# Interface mutations in a minibinder against cytidylate kinase

The target is cytidylate kinase from Spirochaetales: MRIAISGKSGCGNTTVSSMVSKELGYPMINFTFRNLAEERQMDFWDLAALAERDDSIDFELDRRQVEMALAQKDCVLGSRLAIWMLKEADLKIYLDATVEERARRIHEREGGALEEKIAETSARDAKDTARYKRLYDIDNNDPAVADIRIDTTRKSAAEVARIIVNEVRSRTKNS

The starting design is a 65-residue minibinder: MTKKELKKVIKKLRESGPEDPISQKEFLQENVPSLTDEQIIDIVEESRSEGIDLIDVLIDLLEEA

Backbone model:
Amino acid sequence: MRIAISGKSGCGNTTVSSMVSKELGYPMINFTFRNLAEERQMDFWDLAALAERDDSIDFELDRRQVEMALAQKDCVLGSRLAIWMLKEADLKIYLDATVEERARRIHEREGGALEEKIAETSARDAKDTARYKRLYDIDNNDPAVADIRIDTTRKSAAEVARIIVNEVRSRTKNS
Amino acid sequence: MTKKELKKVIKKLRESGPEDPISQKEFLQENVPSLTDEQIIDIVEESRSEGIDLIDVLIDLLEEA
Repeated sequence: MRIAISGKSGCGNTTVSSMVSKELGYPMINFTFRNLAEERQMDFWDLAALAERDDSIDFELDRRQVEMALAQKDCVLGSRLAIWMLKEADLKIYLDATVEERARRIHEREGGALEEKIAETSARDAKDTARYKRLYDIDNNDPAVADIRIDTTRKSAAEVARIIVNEVRSRTKNS
Repeated sequence: MTKKELKKVIKKLRESGPEDPISQKEFLQENVPSLTDEQIIDIVEESRSEGIDLIDVLIDLLEEA
């Protein structure tokens, strides 16, 4: 079963994906900017600077993750765009958390004005949404393609991972 | 890095936070000299790939140390 997990910045996509991968014994698809720099025999910072002015670098990362997932029978792909990019995923999961909840987590750790943190998080969300619409014609506020939407408000990453693992096991009739 | 040092760096990031990777590298080198080059790459890569503010990545690293 190929599993795609997505959510906005700060939803814990990588942490949840790692826990699901470990529990199921499925490989986690993890092709990173560092991996691409190594393949191209480029310094990490040179590739990072290039990516700021050349959208094709981000396209390659996304494409490679999809290719690697399609080469596996069983895998976990966790990324901000996984549920839209991996169309052949058997299970598509959207992690939902309000901007207020994501900002509150940061406020509790560092202090400062909660309203300022909400504004910063909202501004980041708007930049990301505009970027995904421009690059891929994806609306990351509309997870209509998701099979399951999980509200992560007041849930730990372990609780979220357990929900996903239980659903996968139910669908594979592996209980 | 102590929680006191982290709070100081966070305040600085809020005032003039770098958005591009090179500026983030330079900011971390200047303001968190205890970080290795590999740790700086890990921080910037995680922030970029997860879309997490640089601040949050630093906080997570401190809490695990």

The site has two main regions. In one, the binder's helices 2 and 3 cover the target's aromatic F33, F44 and W45, beside T32 and R34. In the other, helices 1 and 4 meet target R109 and E110, while the loop before helix 4 reaches target S9 and R124.

Nothing here is measured in a laboratory: every structure and every effect comes from computational prediction. Each mutant is compared with the template, the best design so far.

## E45D

With E45D, in helix 3, the design ranks higher and becomes the template. Like the glutamate, the aspartate hydrogen-bonds to target T32 and the backbone of F33 and R34. Being one carbon shorter, it may draw the helix closer: binder V44 now touches target F44, and binder S49 reaches target T32 and F33.

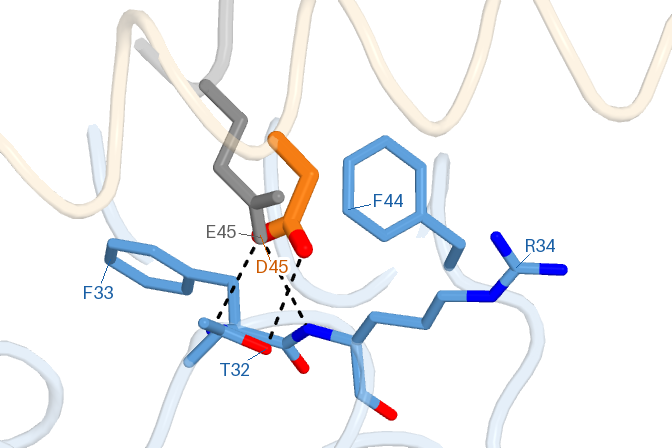
E45D, with the old side chain in gray, the new one in orange, and target T32, F33, R34 and F44 in blue. Here and below, any dashes link polar atoms that lie close in one sampled model; the text goes by what most predictions agree on, which may be fewer bonds.

## K7R

K7R, in helix 1, is predicted to be harmless, and the template stays. The lysine has no lasting target contact, and the arginine only grazes target E110. New contacts between binder R14 and target H107 bring no evident gain.

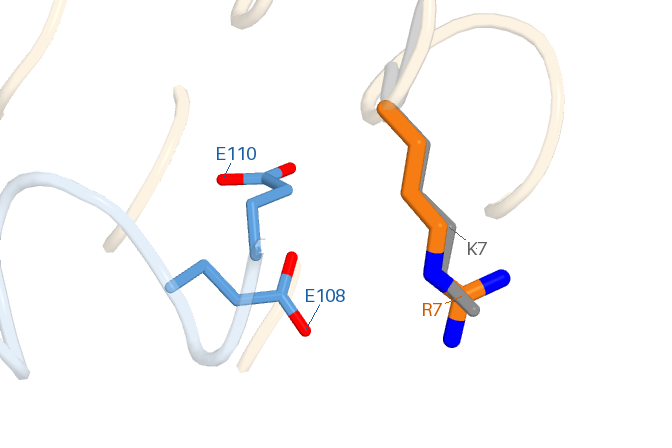
K7R near target E108 and E110, with the old binder laid onto the new pose.

## P21S/D45I

The P21S/D45I mutant is predicted to bind far worse. In helix 2, serine trades the proline's packing against target W45, A48 and E52 for a hydrogen bond to E52. Isoleucine still touches target T32 and F44, but its side chain cannot hydrogen-bond, and the binder shifts position. Either loss could be responsible.

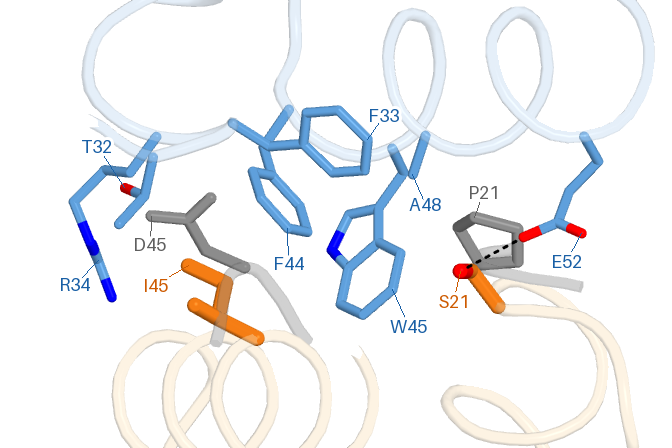
D45I and P21S with target T32, F33, R34, F44, W45, A48 and E52.

## K7R/S49M

The modelled interaction gets stronger with K7R/S49M, and both mutations are carried forward. At position 49 in helix 3, the serine's hydrogen bond to the target F33 backbone gives way to methionine packing against T32 and F33, plus a bond from the binder's backbone to target R80. As K7R alone was neutral and makes no stable contact here, methionine is the likely contributor, perhaps because its flexible, nonpolar chain suits an aromatic neighbour.

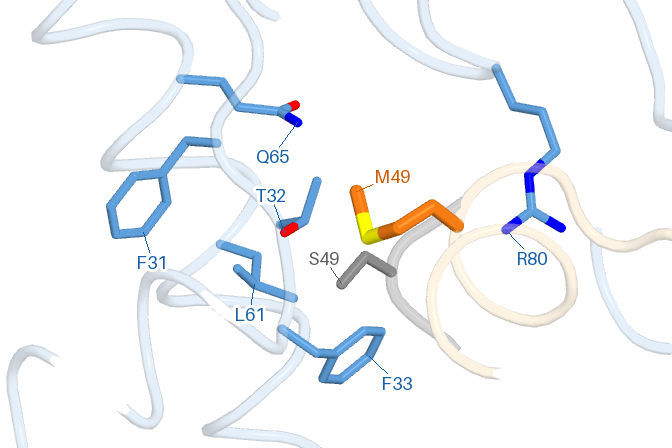
S49M among target F31, T32, F33, L61, Q65 and R80.

## R48M

R48M, in helix 3, leaves the ranking about level and is not adopted. The arginine lies against target F33 and forms a salt bridge with E52. Methionine keeps the F33 contact and adds target A48, so nonpolar packing may offset the lost charge pair.

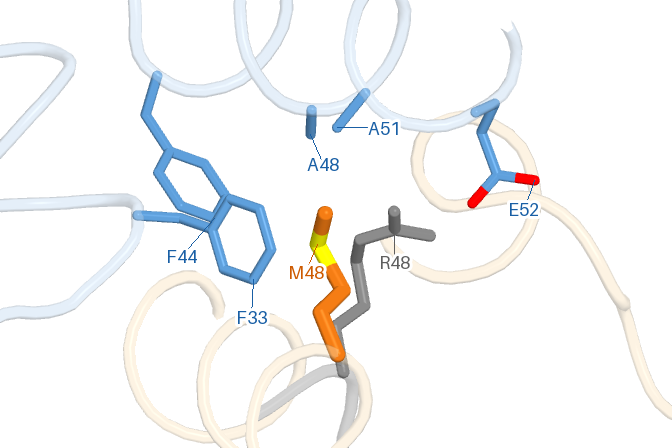
R48M with target F33, F44, A48, A51 and E52.

## I22V/I41Q/R48A

Combining I22V/I41Q/R48A makes predicted binding far weaker. In the template, binder I22 and I41 both touch target W45, I41 also meets target R34 and F44, and binder R48 covers target F33. Smaller or more polar side chains plausibly erode this hydrophobic contact, but the mutant cannot be placed reliably, so its own contacts are unknown.

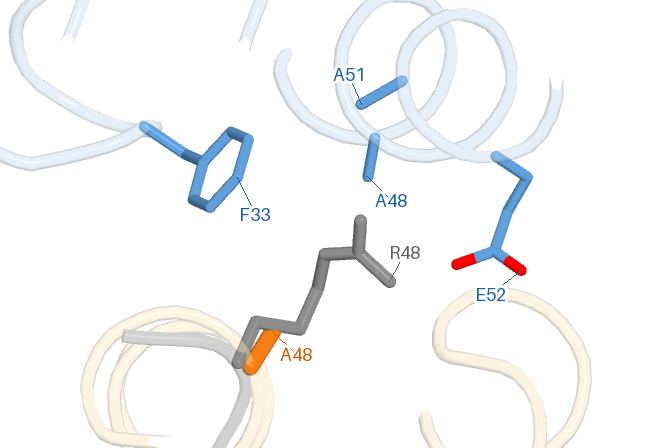
R48A near target F33, A48, A51 and E52, with the mutant laid onto the earlier design's pose.

## D45S/E63D

D45S/E63D ranks far lower. Serine keeps the hydrogen bond to the target R34 backbone but loses those to T32 and F33. In helix 4, shortening E63 removes only a marginal contact with target R109. Position 45 is therefore the likelier cause, although the mutations are not separated.

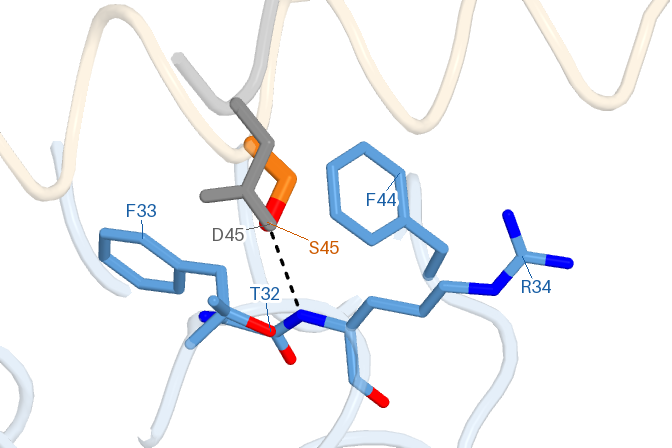
D45S beside target T32, F33, R34 and F44.

## D53Y

The loop mutation D53Y is predicted to be harmful. The aspartate forms a salt bridge with target R124, whereas tyrosine merely rests against it. That charge pair seems to be worth more than relief from the like charge of nearby target E120.

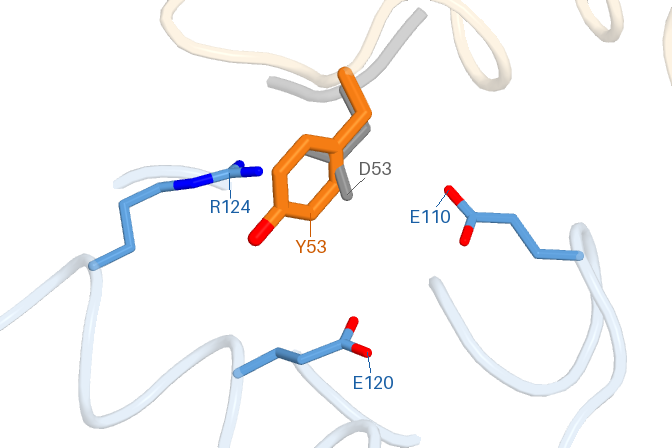
D53Y with target E110, E120 and R124.

## D37E/E38D/D60N

Predicted binding is stronger with D37E/E38D/D60N, which becomes the template. In helix 3, the longer E37 gains a hydrogen bond to target W45, despite approaching the target's acidic D43. Binder D38 preserves the salt bridge to target R34 and adds a bond from its own backbone. In helix 4, N60 replaces a salt bridge to target R109 with a hydrogen bond. The added bonds may explain the gain, but no single mutation can be credited.

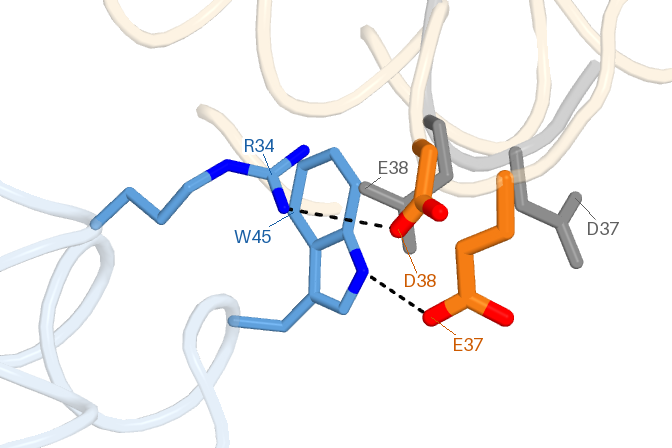
E38D and D37E with target R34 and W45.

## I10R/R48M

The I10R/R48M mutant ranks lower. Neither residue at position 10, in helix 1, holds a target contact, while methionine gives up salt bridges to target E52 and D58. Binder R14 also loses its hydrogen bonds to the backbone of target R109 and E110. Since R48M was neutral on the previous template, suspicion falls on I10R.

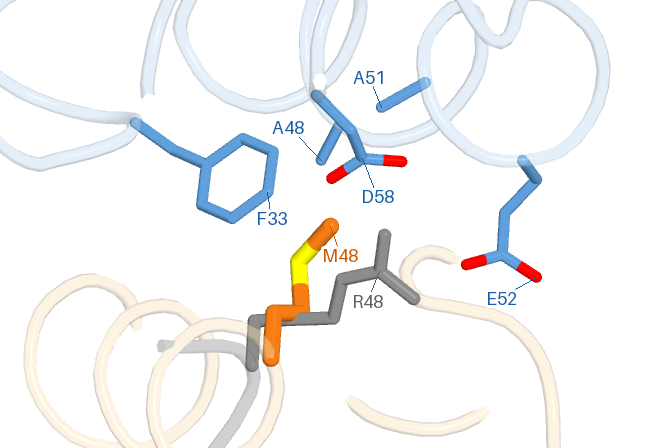
R48M with target F33, A48, A51, E52 and D58.

## I10R

On its own, I10R is predicted to bind worse. Here the arginine forms salt bridges with target E110 and E120, though it lies near the positive K117. Binder R14 again loses its bonds to the target backbone, suggesting that the new arginine disturbs a neighbour one helical turn away.

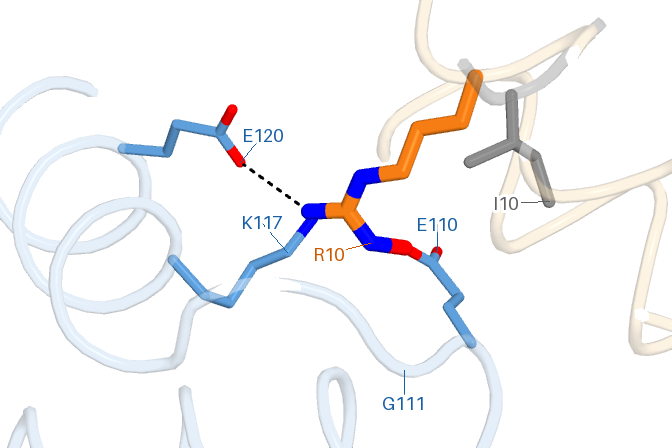
I10R near target E110, G111, K117 and E120, with the old binder laid onto the new pose.

## K25Y/R48F

With K25Y/R48F, the modelled interaction gets much weaker. Tyrosine in helix 2 touches target W45 as the lysine did, and phenylalanine meets target F33 without the arginine's salt bridges. Binder I22 and M49 lose their respective contacts with those same target residues, so the rigid rings may crowd out existing packing.

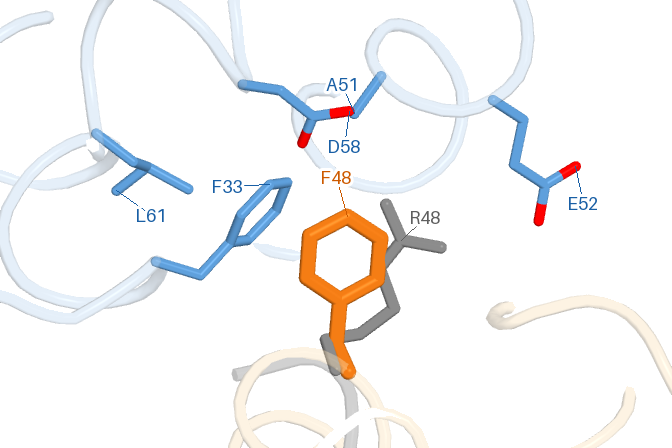
R48F with target F33, A51, E52, D58 and L61.

## P21G/D53N/I59L

P21G/D53N/I59L is predicted to be very harmful. Glycine removes the proline's packing around target W45 and may loosen helix 2. Neutral asparagine loses the salt bridge to target R124, while leucine in helix 4 preserves the contacts with target R109 and E110. The first two mutations look more costly, but neither is isolated.

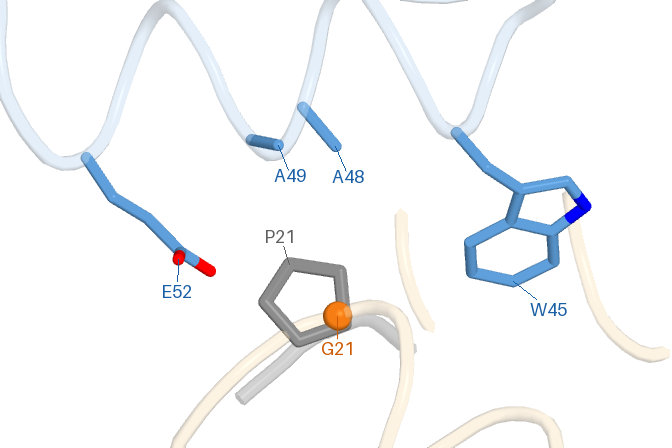
P21G with target W45, A48, A49 and E52.

## D20E

D20E, in the loop before helix 2, ranks lower. Neither side chain engages the target consistently. Backbone hydrogen bonds from binder M49 to target R80 and from binder D56 to target R109 disappear, but nothing local explains the result.

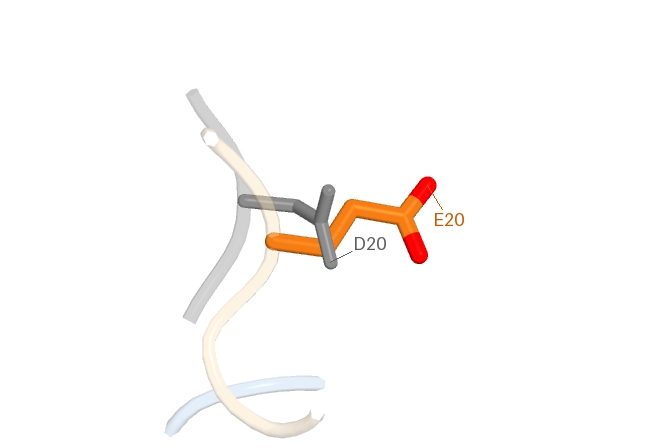
D20E, with no target residue close enough to be drawn.

## K25R/D45E/R48W

Predicted binding is far weaker for K25R/D45E/R48W. Arginine maintains the contact with target W45. Glutamate, already the poorer option at position 45, keeps its bonds to the target backbone but lacks the one to T32. Tryptophan touches target F33 without salt bridges. Binder V44 parts from target F44, as though the larger side chains hold helix 3 away.

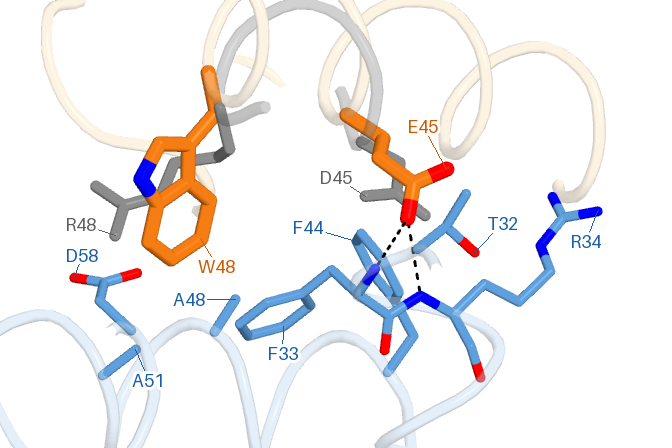
D45E and R48W with target T32, F33, R34, F44, A48, A51 and D58.

## R48M

Made on the current template, R48M is predicted to be harmless but is not retained. Methionine again lies against target F33 and A48. The salt bridges to target E52 and D58 thus appear dispensable when a flexible side chain supplies this packing.

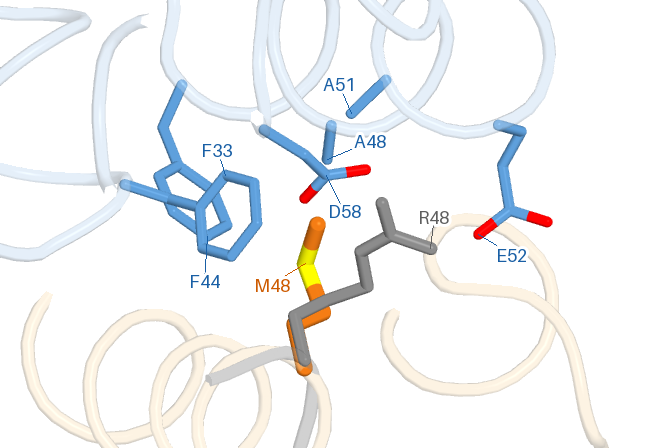
R48M with target F33, F44, A48, A51, E52 and D58.

## K8E

K8E leaves predicted binding essentially unchanged, and the template stands. This helix 1 position has no persistent target contact with either charge, which probably explains its tolerance.

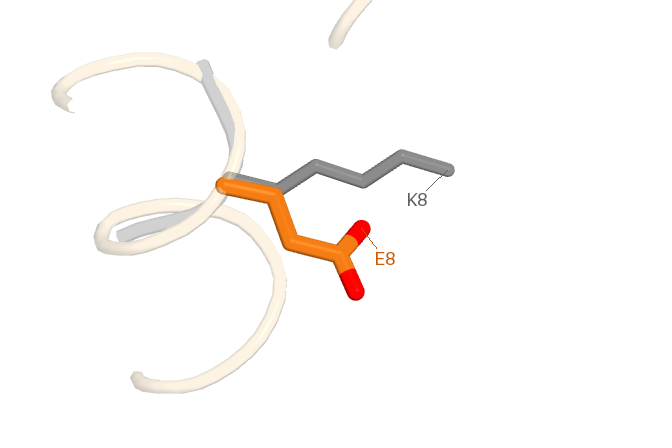
K8E, with no target residue near enough to be shown.

## R48Q/D53I

The R48Q/D53I mutant ranks far lower. Glutamine still touches target F33 and isoleucine touches target R124, but both positions lose their salt bridges. Given the neutral R48M and harmful D53Y, the missing charge at 53 is a plausible cause, though glutamine may also pack less well than methionine.

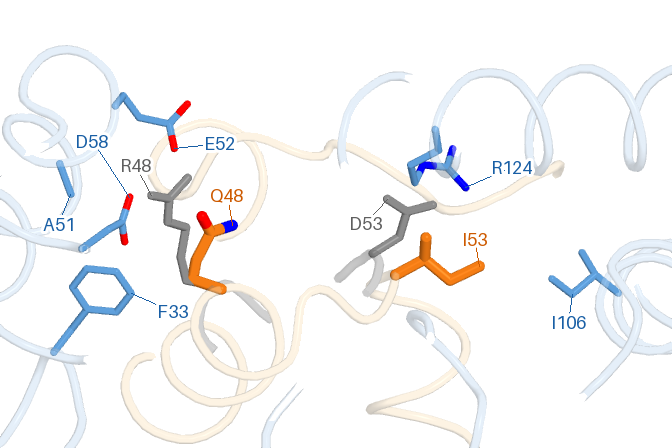
R48Q and D53I with target F33, A51, E52, D58, I106 and R124.

## D42L

D42L, in helix 3, weakens the modelled interaction. Leucine replaces a salt bridge to target R34 with simple packing, and binder D38 loses its own bonds to that arginine. The two aspartates may work together to hold it in place.

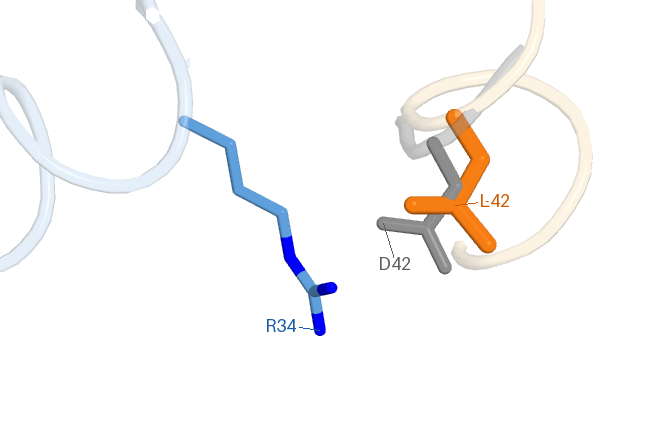
D42L beside target R34.

## The final design and what the target favors

The best design carries K7R/D37E/E38D/D45/S49M/D60N, with D45 coming from E45D, and ranks far higher than the start, with a confidently predicted interface: MTKKELRKVIKKLRESGPEDPISQKEFLQENVPSLTEDQIIDIVDESRMEGIDLIDVLINLLEEA

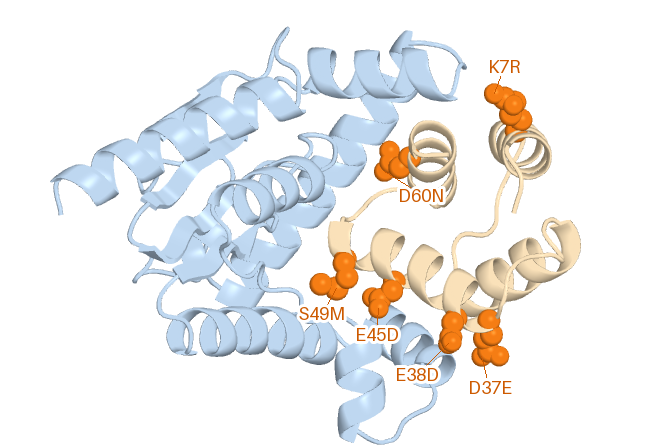
The final complex, with the target in pale blue, the binder in pale orange and the side chains that differ from the start as orange spheres.

The predictions favor an interface built around binder helix 3. Aspartate is the best residue tried at position 45, where it bonds to target T32 and the backbone of F33 and R34. Around it, the binder's nonpolar P21, I22, I40, I41, V44 and M49 cover the target's aromatic patch. Position 48 accepts a long, flexible arginine or methionine against target F33.

At the edges, the predictions favor acidic residues at binder positions 38 and 42 for target R34, and aspartate at 53 for target R124. Binder E37 and N60 offer hydrogen bonds to target W45 and R109 respectively, though their benefit is seen only together with D38.

The mutations to avoid, on these predictions, are removal of the charge at 42 or 53, arginine at 10 and, for unclear reasons, glutamate at 20. Aromatic rings at 48 and smaller or more polar residues over the aromatic patch also look unfavorable, although that evidence comes only from combined mutations.